The target is the cell division protein ZapA from Nitrospirales, or possibly one domain of it: MKTVKNEVEVEVFGQKHTVIGDGEPSYIKELAQYVDQAMVRLAGNMRRETAARLATLVAINCADELFRLRKERNDDLHMVTVWATNTIELIEQEMEVASQ

The starting antibody Fv, numbered sequentially along each chain, is: VH: EVQLQESGPSLVKPSQTLSLTCSVTGDSVDEDSWSWIRKFPGNKLEYMGYIIDDGTTQYHPSLKSRISITRDTSKNQYYLQLNSVTTEDTATYYCASLIGDVWGAGTTVTVSS VL: DIVLTQSPATLSVTPGDSVSLSCRASQSVSNYLHWYQQKSHESPRLLIKYAKTLESGIPSRFSGSGSGTDFTLSINSVETEDFGMYFCQQNQLFPWTFGGGTKLEIK

Backbone model:
């Protein structure tokens, strides 16, 4: 199966970009809009910041969210493992009692 | 202490252009970001658009063909221009900072023959 | 457009009562939900920003909670100066939108 590459024109913080990616054009536009709006919100709370600085701060915030989501997923996987381990131990206890 | 004051006509005829001025004191108009918001009869609020400190603008899609937000650094003012008005544009118009912590007093504009 | 639905439309209370006002978004706005107060013949006044952060100069009896789609503005022990309209507003996705408002009035 072959990955389809799309060229999508987007506007982020008043500048046009061509983005090439594997995703649907509508998804790429959604990502661009997310970044654009994040930059606008920061610009409203900060003064004299360049687009480059605003984009850097947005990238750091996105990385923070990514790391938090990864931790949440890892915590969920750990809970499943603990539950499975406890269940196995209970079954082993039941089996040991039954063999006596 | 940032202060905003709207000025402009209180009555505009249908098909004409509505032009409003927001005078800014206590801040430089090109070092901050600004908005126009309107309140219709019946207490419905609409975010019309904004201008960022670098001059970038964004407009409500329903207004995009007839709205313009501009600024003049020498007068420390920013402006709303709304073309081809109808009675449905009758509202109280507010200028405000982008984050909404500072608002003007508002100016009521009636569109009527 | 993200629709913000506020309930109740009108809330009649006696000074000293504690109240909660609801704002529900048609899709997630994360924490980019803000609360405004507007009294008769006044411009809107920012109360709460980013769902939970009290704006400077706003009395501590006001508080906000929620994230995503369900948000609440709480007023602990309503004072006579608190009567008026309350609007929620989102700036997650343009066009930025306001709720229809809740009128807080004296019983």
């Amino acid at each position: 199966m072959k990955t389809v590459k799309n060229e999508v024109e987007v506007e982020v913080f008043g500048q046009k970009h061509t983005v090439i990616g594997d995703g649907e054009p509508s998804y790429i536009k959604e990502l661009a809009q997310y970044v654009d709006q994040a930059m606008v919100r920061l610009a409203g709370n900060m003064r004299r910041e360049t687009a480059a600085r605003l984009a850097t701060l947005v990238a750091i915030n996105c990385a923070d969210e990514l790391f938090r989501l990864r931790k949440e997923r890892n915590d969920d996987l750990h809970m499943v493992t603990v539950w499975a381990t406890n269940t196995i131990e209970l079954i082993e206890q039941e089996m040991e009692v039954a063999s006596q | 202490e940032v202060q905003l004051q709207e000025s402009g006509p209180s009555l505009v005829k249908p098909s004409q252009t509505l032009s409003l001025t927001c005078s800014v004191t206590g801040d430089s108009v090109d070092e901050d970001s600004w908005s126009w918001i309107r309140k219709f009869p019946g207490n419905k609020l609409e975010y019309m658009g904004y201008i960022i400190d670098d001059g970038t603008t964004q407009y409500h899609p329903s207004l995009k063909s007839r709205i313009s937000i501009t600024r003049d650094t020498s007068k420390n003012q920013y402006y709303l221009q709304l073309n081809s008005v109808t009675t449905e544009d009758t509202a109280t118009y507010y200028c405000a900072s982008l984050i909404g912590d500072v608002w003007g007093a508002g100016t009521t504009v009636t569109v009527s023959s | 457009d993200i629709v913000l639905t506020q309930s109740p439309a009108t809330l009649s209370v006696t000074p000293g009562d504690s109240v909660s006002l609801s704002c529900r978004a048609s899709q997630s706005v994360s924490n980019y939900l803000h609360w405004y107060q507007q009294k008769s013949h006044e411009s809107p006044r920012l109360l709460i920003k980013y769902a939970k952060t009290l704006e400077s100069g706003i009395p501590s009896r006001f508080s906000g909670s929620g994230s995503g789609t369900d948000f609440t503005l709480s007023i602990n022990s309503v004072e006579t100066e608190d009567f008026g309209m309350y609007f929620c507003q989102q700036n997650q996705l343009f066009p930025w939108t306001f709720g229809g408002g809740t009128k807080l009035e004296i019983k």

All structures and binding effects described here, however plausible, are computed predictions rather than measurements.

Swap in heavy Ile99→Tyr and the Fv becomes a far weaker predicted binder. In CDR-H3, isoleucine rests against target Gly44, where the absence of a side chain exposes the helix backbone. The mutant has no reliable binding mode, perhaps because an aromatic ring is too large for so close an approach.

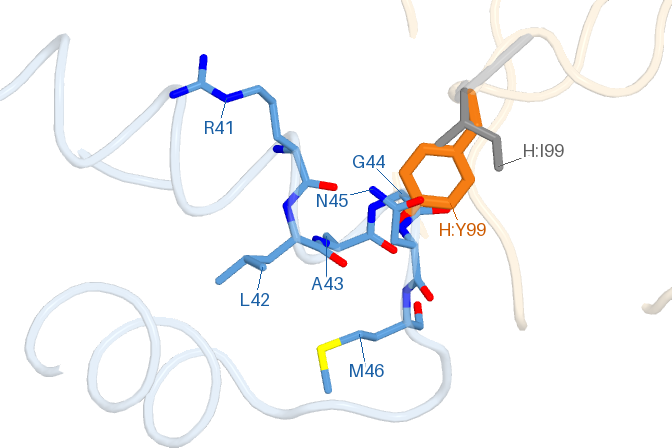
Heavy Ile99→Tyr is overlaid on the parent's pose near target Gly44, with the old side chain gray, the new one orange and target residues blue. In every panel, a dashed line is a polar contact in that particular model; the text goes by what most predictions agree on, which may be fewer bonds.

Following heavy Leu98→Val, the Fv is expected to bind far less tightly. Leucine only grazes target Val40 and Gly44, yet the mutant cannot be placed with confidence. Such faint contacts do not explain the loss; leucine may instead support the shape of CDR-H3.

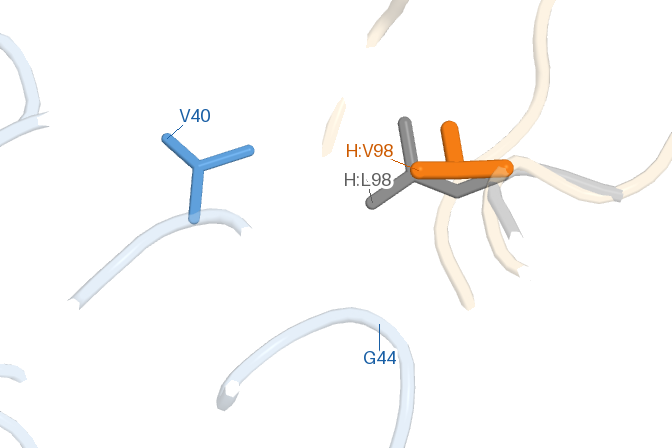
Heavy Leu98→Val is overlaid on the parent's pose beside target Val40 and Gly44.

The heavy Asp30→Asn/heavy Asp32→Gln/light Leu93→Asn mutant is predicted to bind more tightly and becomes the parent. Heavy position 30 has no lasting contact before or after, while Gln32 gives up a salt bridge to target Arg47 and merely brushes it. Light Asn93 exchanges packing against target Gln33 for a glancing contact with Gln37. Elsewhere, heavy Ile52 gains packing against target Val40, and light Phe94 loses its backbone hydrogen bond to target Gln37. These changes do not readily explain the gain, and no single replacement can be credited.

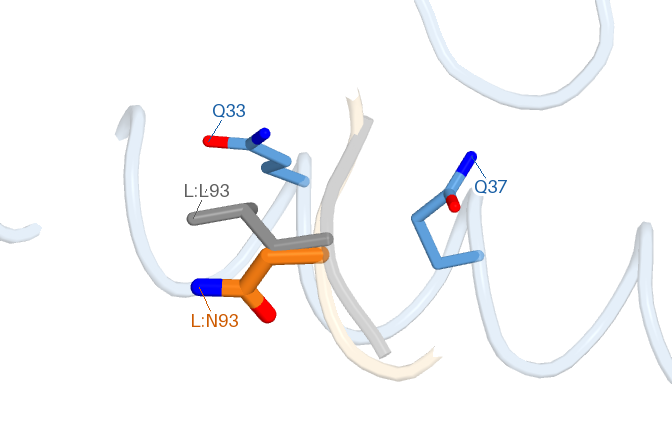
Light Leu93→Asn is shown with target Gln33 and Gln37.

Introduce heavy Glu31→Lys/heavy Ser33→Ile/light Tyr50→Gln and predicted binding ends up far weaker. In the parent, heavy Glu31 forms salt bridges with target Arg47 and Arg48, heavy Ser33 skims target Ala43, and light Tyr50 hydrogen-bonds to target Asn45. No dependable pose remains. Repulsion between lysine and the arginines is a likely contributor, although it is not tested alone.

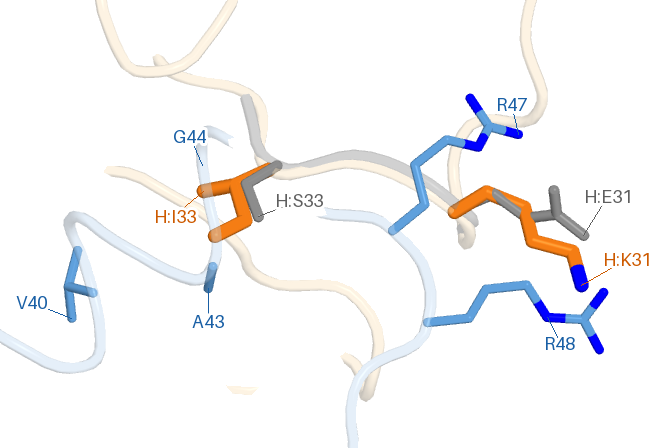
Heavy Glu31→Lys/Ser33→Ile is overlaid on the parent's pose near target Ala43, Arg47 and Arg48.

After heavy Tyr50→Phe, the Fv is computed to bind far less tightly. This CDR-H2 tyrosine hydrogen-bonds to target Gln37 and lies against Val40. Phenylalanine contacts Val40 and Ala43 but cannot make the bond, and the pose shifts. Heavy Gln32 and Ser33 gain hydrogen bonds to target Arg47, whereas heavy Asp27 and Glu31 lose their salt bridges to it. The hydroxyl therefore appears to hold the wider interface in register.

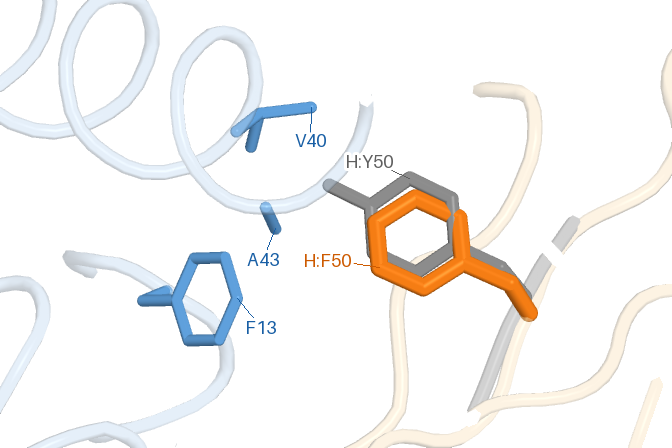
Heavy Tyr50→Phe is shown near target Phe13, Val40 and Ala43, with the parent overlaid on the new pose.

The heavy Asp27→Met/heavy Ile99→Glu/light Gln92→Glu mutant has lower predicted affinity than the parent. Heavy Glu99 keeps the contact with target Gly44 and hydrogen-bonds to the Asn45 backbone, while light Glu92 retains a main-chain bond to target Arg41. Light Asn93 and Phe94 also gain hydrogen bonds. However, heavy positions 27 and 31 both lose their salt bridges to target Arg47, which may outweigh these additions.

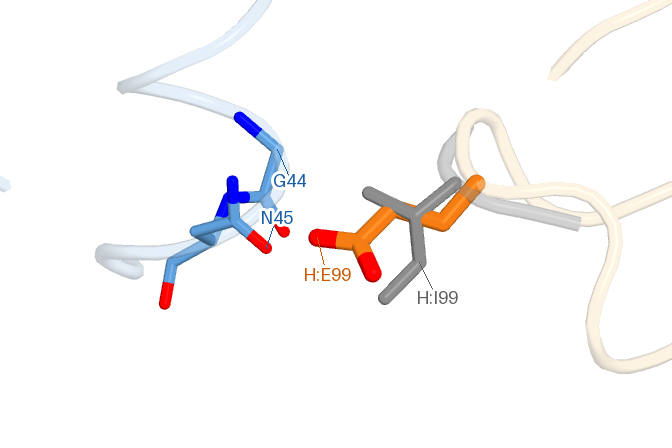
Heavy Ile99→Glu is shown with target Gly44 and Asn45.

Swap in heavy Tyr50→Asp and the modelled Fv is a far weaker binder, with no settled pose. Aspartate is probably too short to reproduce either the hydrogen bond to target Gln37 or the ring's cover of Val40.

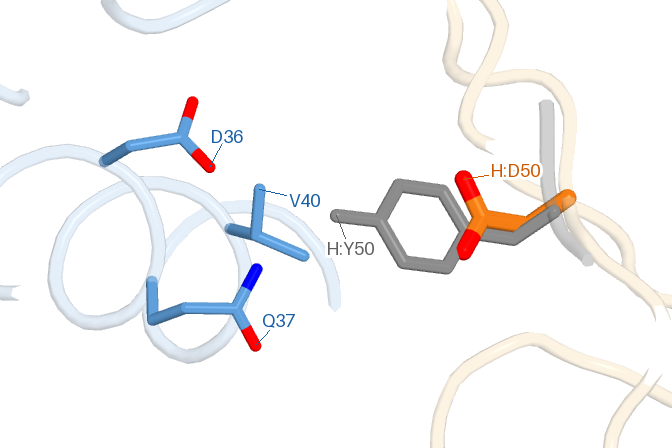
Heavy Tyr50→Asp is overlaid on the parent's pose near target Asp36, Gln37 and Val40.

Following heavy Glu31→Asp/heavy Asp53→Gly/light Asn91→Ser, binding is expected to be far weaker. In the parent, heavy Glu31 pairs with target Arg47 and Arg48, heavy Asp53 hydrogen-bonds to the Arg48 backbone, and light Asn91 holds target Arg41 through packing and a main-chain bond. The mutant's placement is uncertain. Every replacement shortens a side chain, so lost reach is a plausible cause.

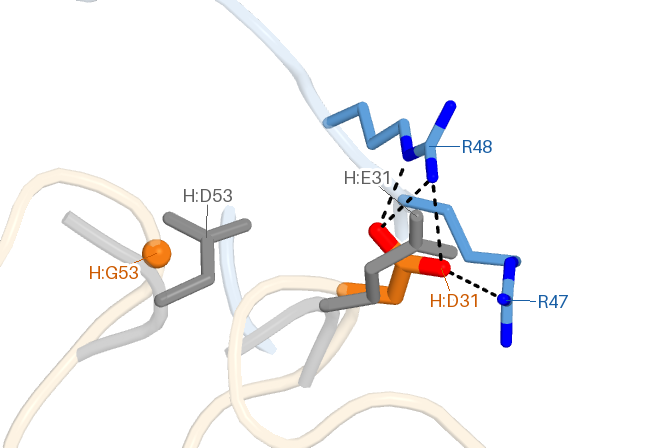
Heavy Glu31→Asp/Asp53→Gly is shown with target Arg47 and Arg48.

The heavy Glu31→Tyr/Tyr50→His/Asp53→Tyr mutant is predicted to bind far less tightly than the parent and finds no convincing pose. Bulky neutral rings replace the acids facing target Arg47 and Arg48, while histidine may fall short of target Gln37. Their separate effects cannot be resolved.

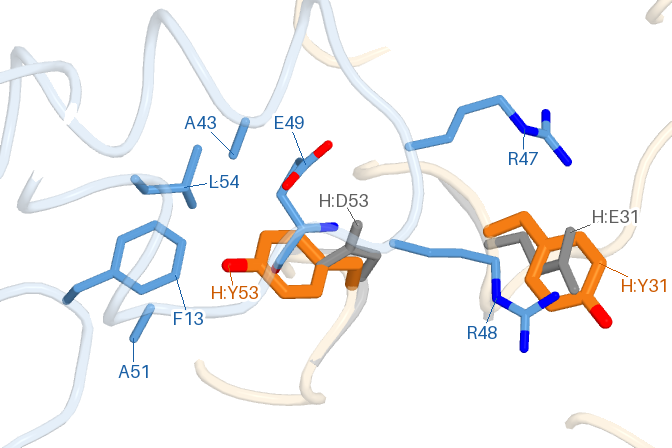
Heavy Glu31→Tyr/Asp53→Tyr is overlaid on the parent's pose near target Phe13, Arg47 and Arg48.

Introduce heavy Tyr50→Lys/heavy Leu98→Gln/light Gln92→His and computed affinity falls sharply, leaving no trustworthy pose. The heavy replacements put charged or polar groups near hydrophobic target Val40 and remove the tyrosine that bonds to Gln37. Light Gln92 binds target Arg41 through its backbone, so its side chain may matter less.

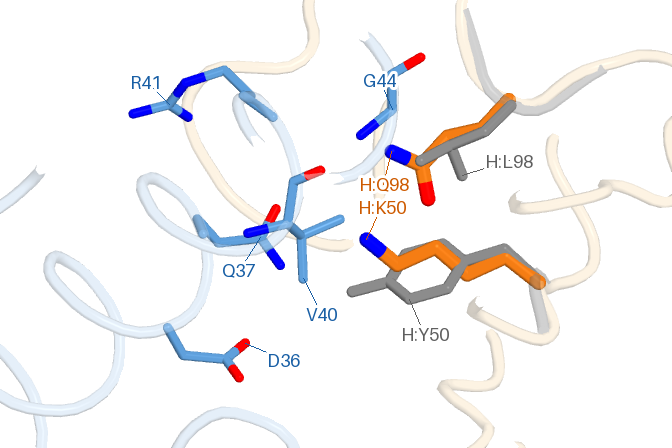
Heavy Tyr50→Lys/Leu98→Gln is overlaid on the parent's pose near target Gln37, Val40 and Gly44.

Following heavy Thr56→Lys/light Tyr50→Leu/light Phe94→Tyr, the Fv is expected to bind about as tightly as the parent, which is retained. Lysine lies against target Phe13 and Gly14, which threonine scarcely reaches. Light Leu50 loses the hydrogen bond to target Asn45, whereas light Tyr94 preserves a backbone bond to target Gln33. Gains and losses may cancel.

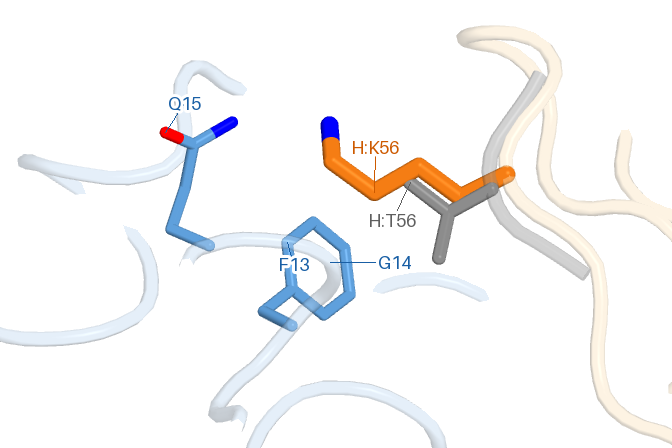
Heavy Thr56→Lys is shown with target Phe13, Gly14 and Gln15.

The heavy Thr56→Gln mutant is predicted to bind more tightly and becomes the new parent. Where threonine makes only marginal contact, glutamine packs against target Phe13 and hydrogen-bonds to the backbone of Phe13 and Gly14. Its longer reach and amide seem well suited to this loop. Around target Arg48, heavy Asp53 gains a backbone bond, heavy Glu31 loses its salt bridge, and heavy framework Arg71 brings a like charge close. Those shifts also occur in the preceding mutant, which suggests that glutamine's own bonds supply the advantage.

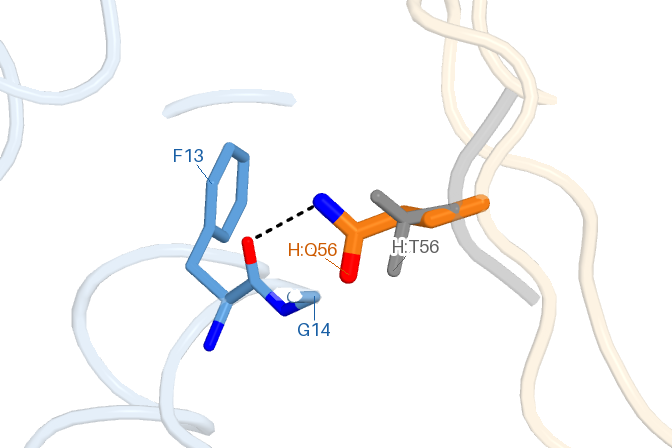
Heavy Thr56→Gln is shown with target Phe13 and Gly14.

Swap in heavy Ile99→Phe/light Tyr32→Asp/light Asn91→Ser and the Fv becomes a far weaker predicted binder, without a reliable pose. A ring again replaces the isoleucine facing target Gly44, and the light side chains that pack against target Arg41 both shrink. Any attraction between aspartate and that arginine apparently fails to compensate.

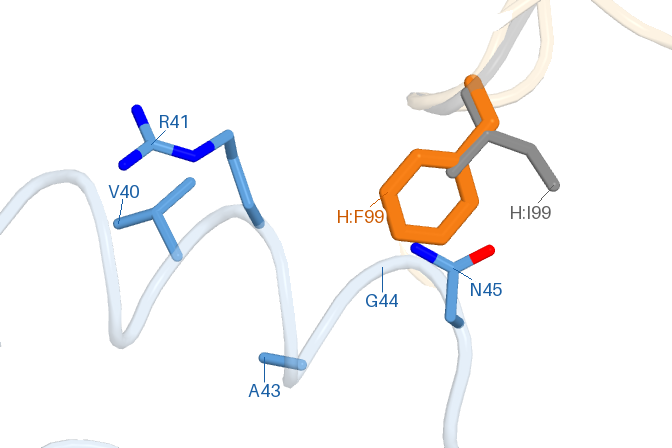
Heavy Ile99→Phe is overlaid on the parent's pose near target Arg41, Gly44 and Asn45.

After heavy Tyr50→Ser, the Fv is modelled to bind far less tightly and has no well-defined position. Serine offers a hydroxyl, but without the ring it probably can neither reach target Gln37 nor cover Val40.

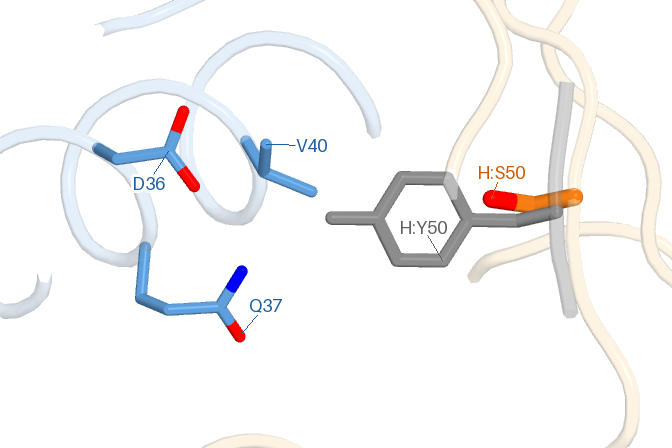
Heavy Tyr50→Ser is overlaid on the parent's pose near target Asp36, Gln37 and Val40.

The heavy Asn30→Asp/Gln56→Val/Leu98→Ile mutant has weaker predicted binding than the parent. Valine contacts target Phe13 and Gly14, but its side chain cannot hydrogen-bond to them. Heavy positions 30 and 53 lose the backbone bonds that both make to target Arg48 in this parent. Heavy Ile98 sits more firmly on target Gly44 than leucine does, seemingly without offsetting these losses.

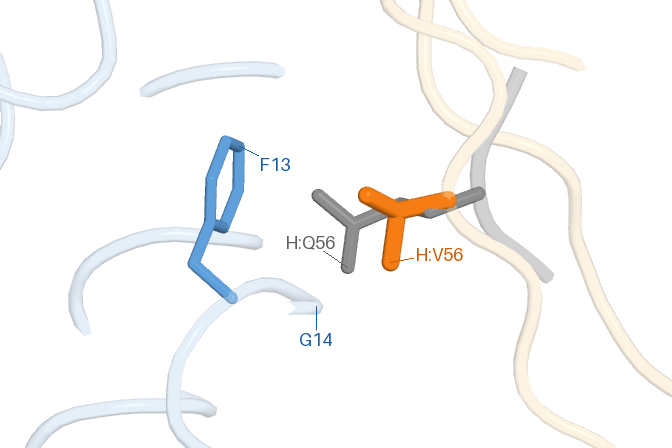
Heavy Gln56→Val is shown with target Phe13 and Gly14.

Following light Phe94→Gln, the Fv is expected to bind far less tightly. Glutamine rests against target Gln37, but the backbone bond to Gln33 disappears, as does the salt bridge from heavy Glu31 to target Arg47. Since tyrosine preserves that backbone bond, an aromatic ring here may help to position CDR-L3.

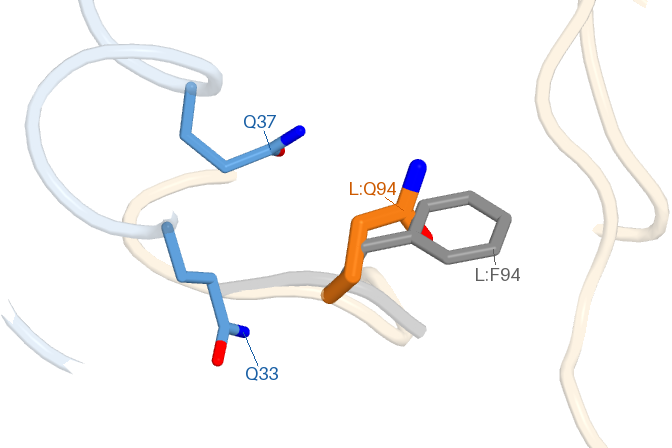
Light Phe94→Gln is shown with target Gln33 and Gln37.

The best design carries heavy Asp30→Asn/Asp32→Gln/Thr56→Gln and light Leu93→Asn. It is predicted to bind far better than the starting Fv, although its interface is modelled with only moderate confidence. Its sequence is: VH: EVQLQESGPSLVKPSQTLSLTCSVTGDSVNEQSWSWIRKFPGNKLEYMGYIIDDGQTQYHPSLKSRISITRDTSKNQYYLQLNSVTTEDTATYYCASLIGDVWGAGTTVTVSS VL: DIVLTQSPATLSVTPGDSVSLSCRASQSVSNYLHWYQQKSHESPRLLIKYAKTLESGIPSRFSGSGSGTDFTLSINSVETEDFGMYFCQQNQNFPWTFGGGTKLEIK

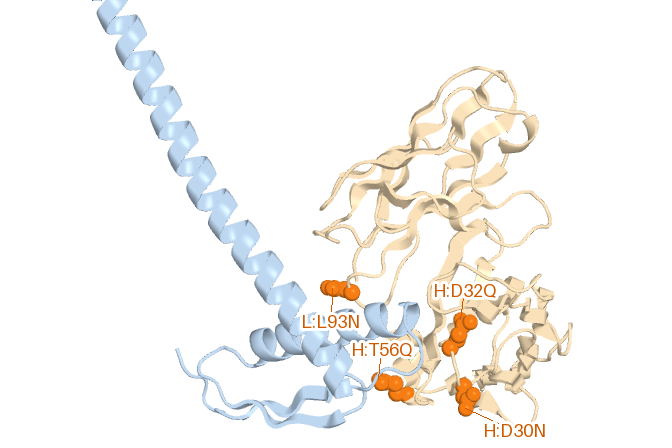
The final complex is shown with the target pale blue, the Fv pale orange and side chains that differ from the start as orange spheres.

Along the ZapA helix, the predictions favor tyrosine at heavy position 50, supplying both a hydroxyl for target Gln37 and a ring for Val40; light Trp96, never varied, engages the same pair. They also favor keeping aliphatic heavy Leu98 and Ile99 near target Gly44, and an aromatic residue at light position 94. Light Tyr32 and Asn91 appear to suit target Arg41, and acidic heavy Asp27, Glu31 and Asp53 the target's Arg47–Arg48 loop, although this evidence comes from combined replacements. At heavy position 56, the preferred residue is glutamine, whose amide reaches the backbone of target Phe13 and Gly14. The predictions argue against replacing heavy Tyr50, shortening heavy Leu98, placing a ring at heavy position 99, or removing the remaining acids that face the arginine loop.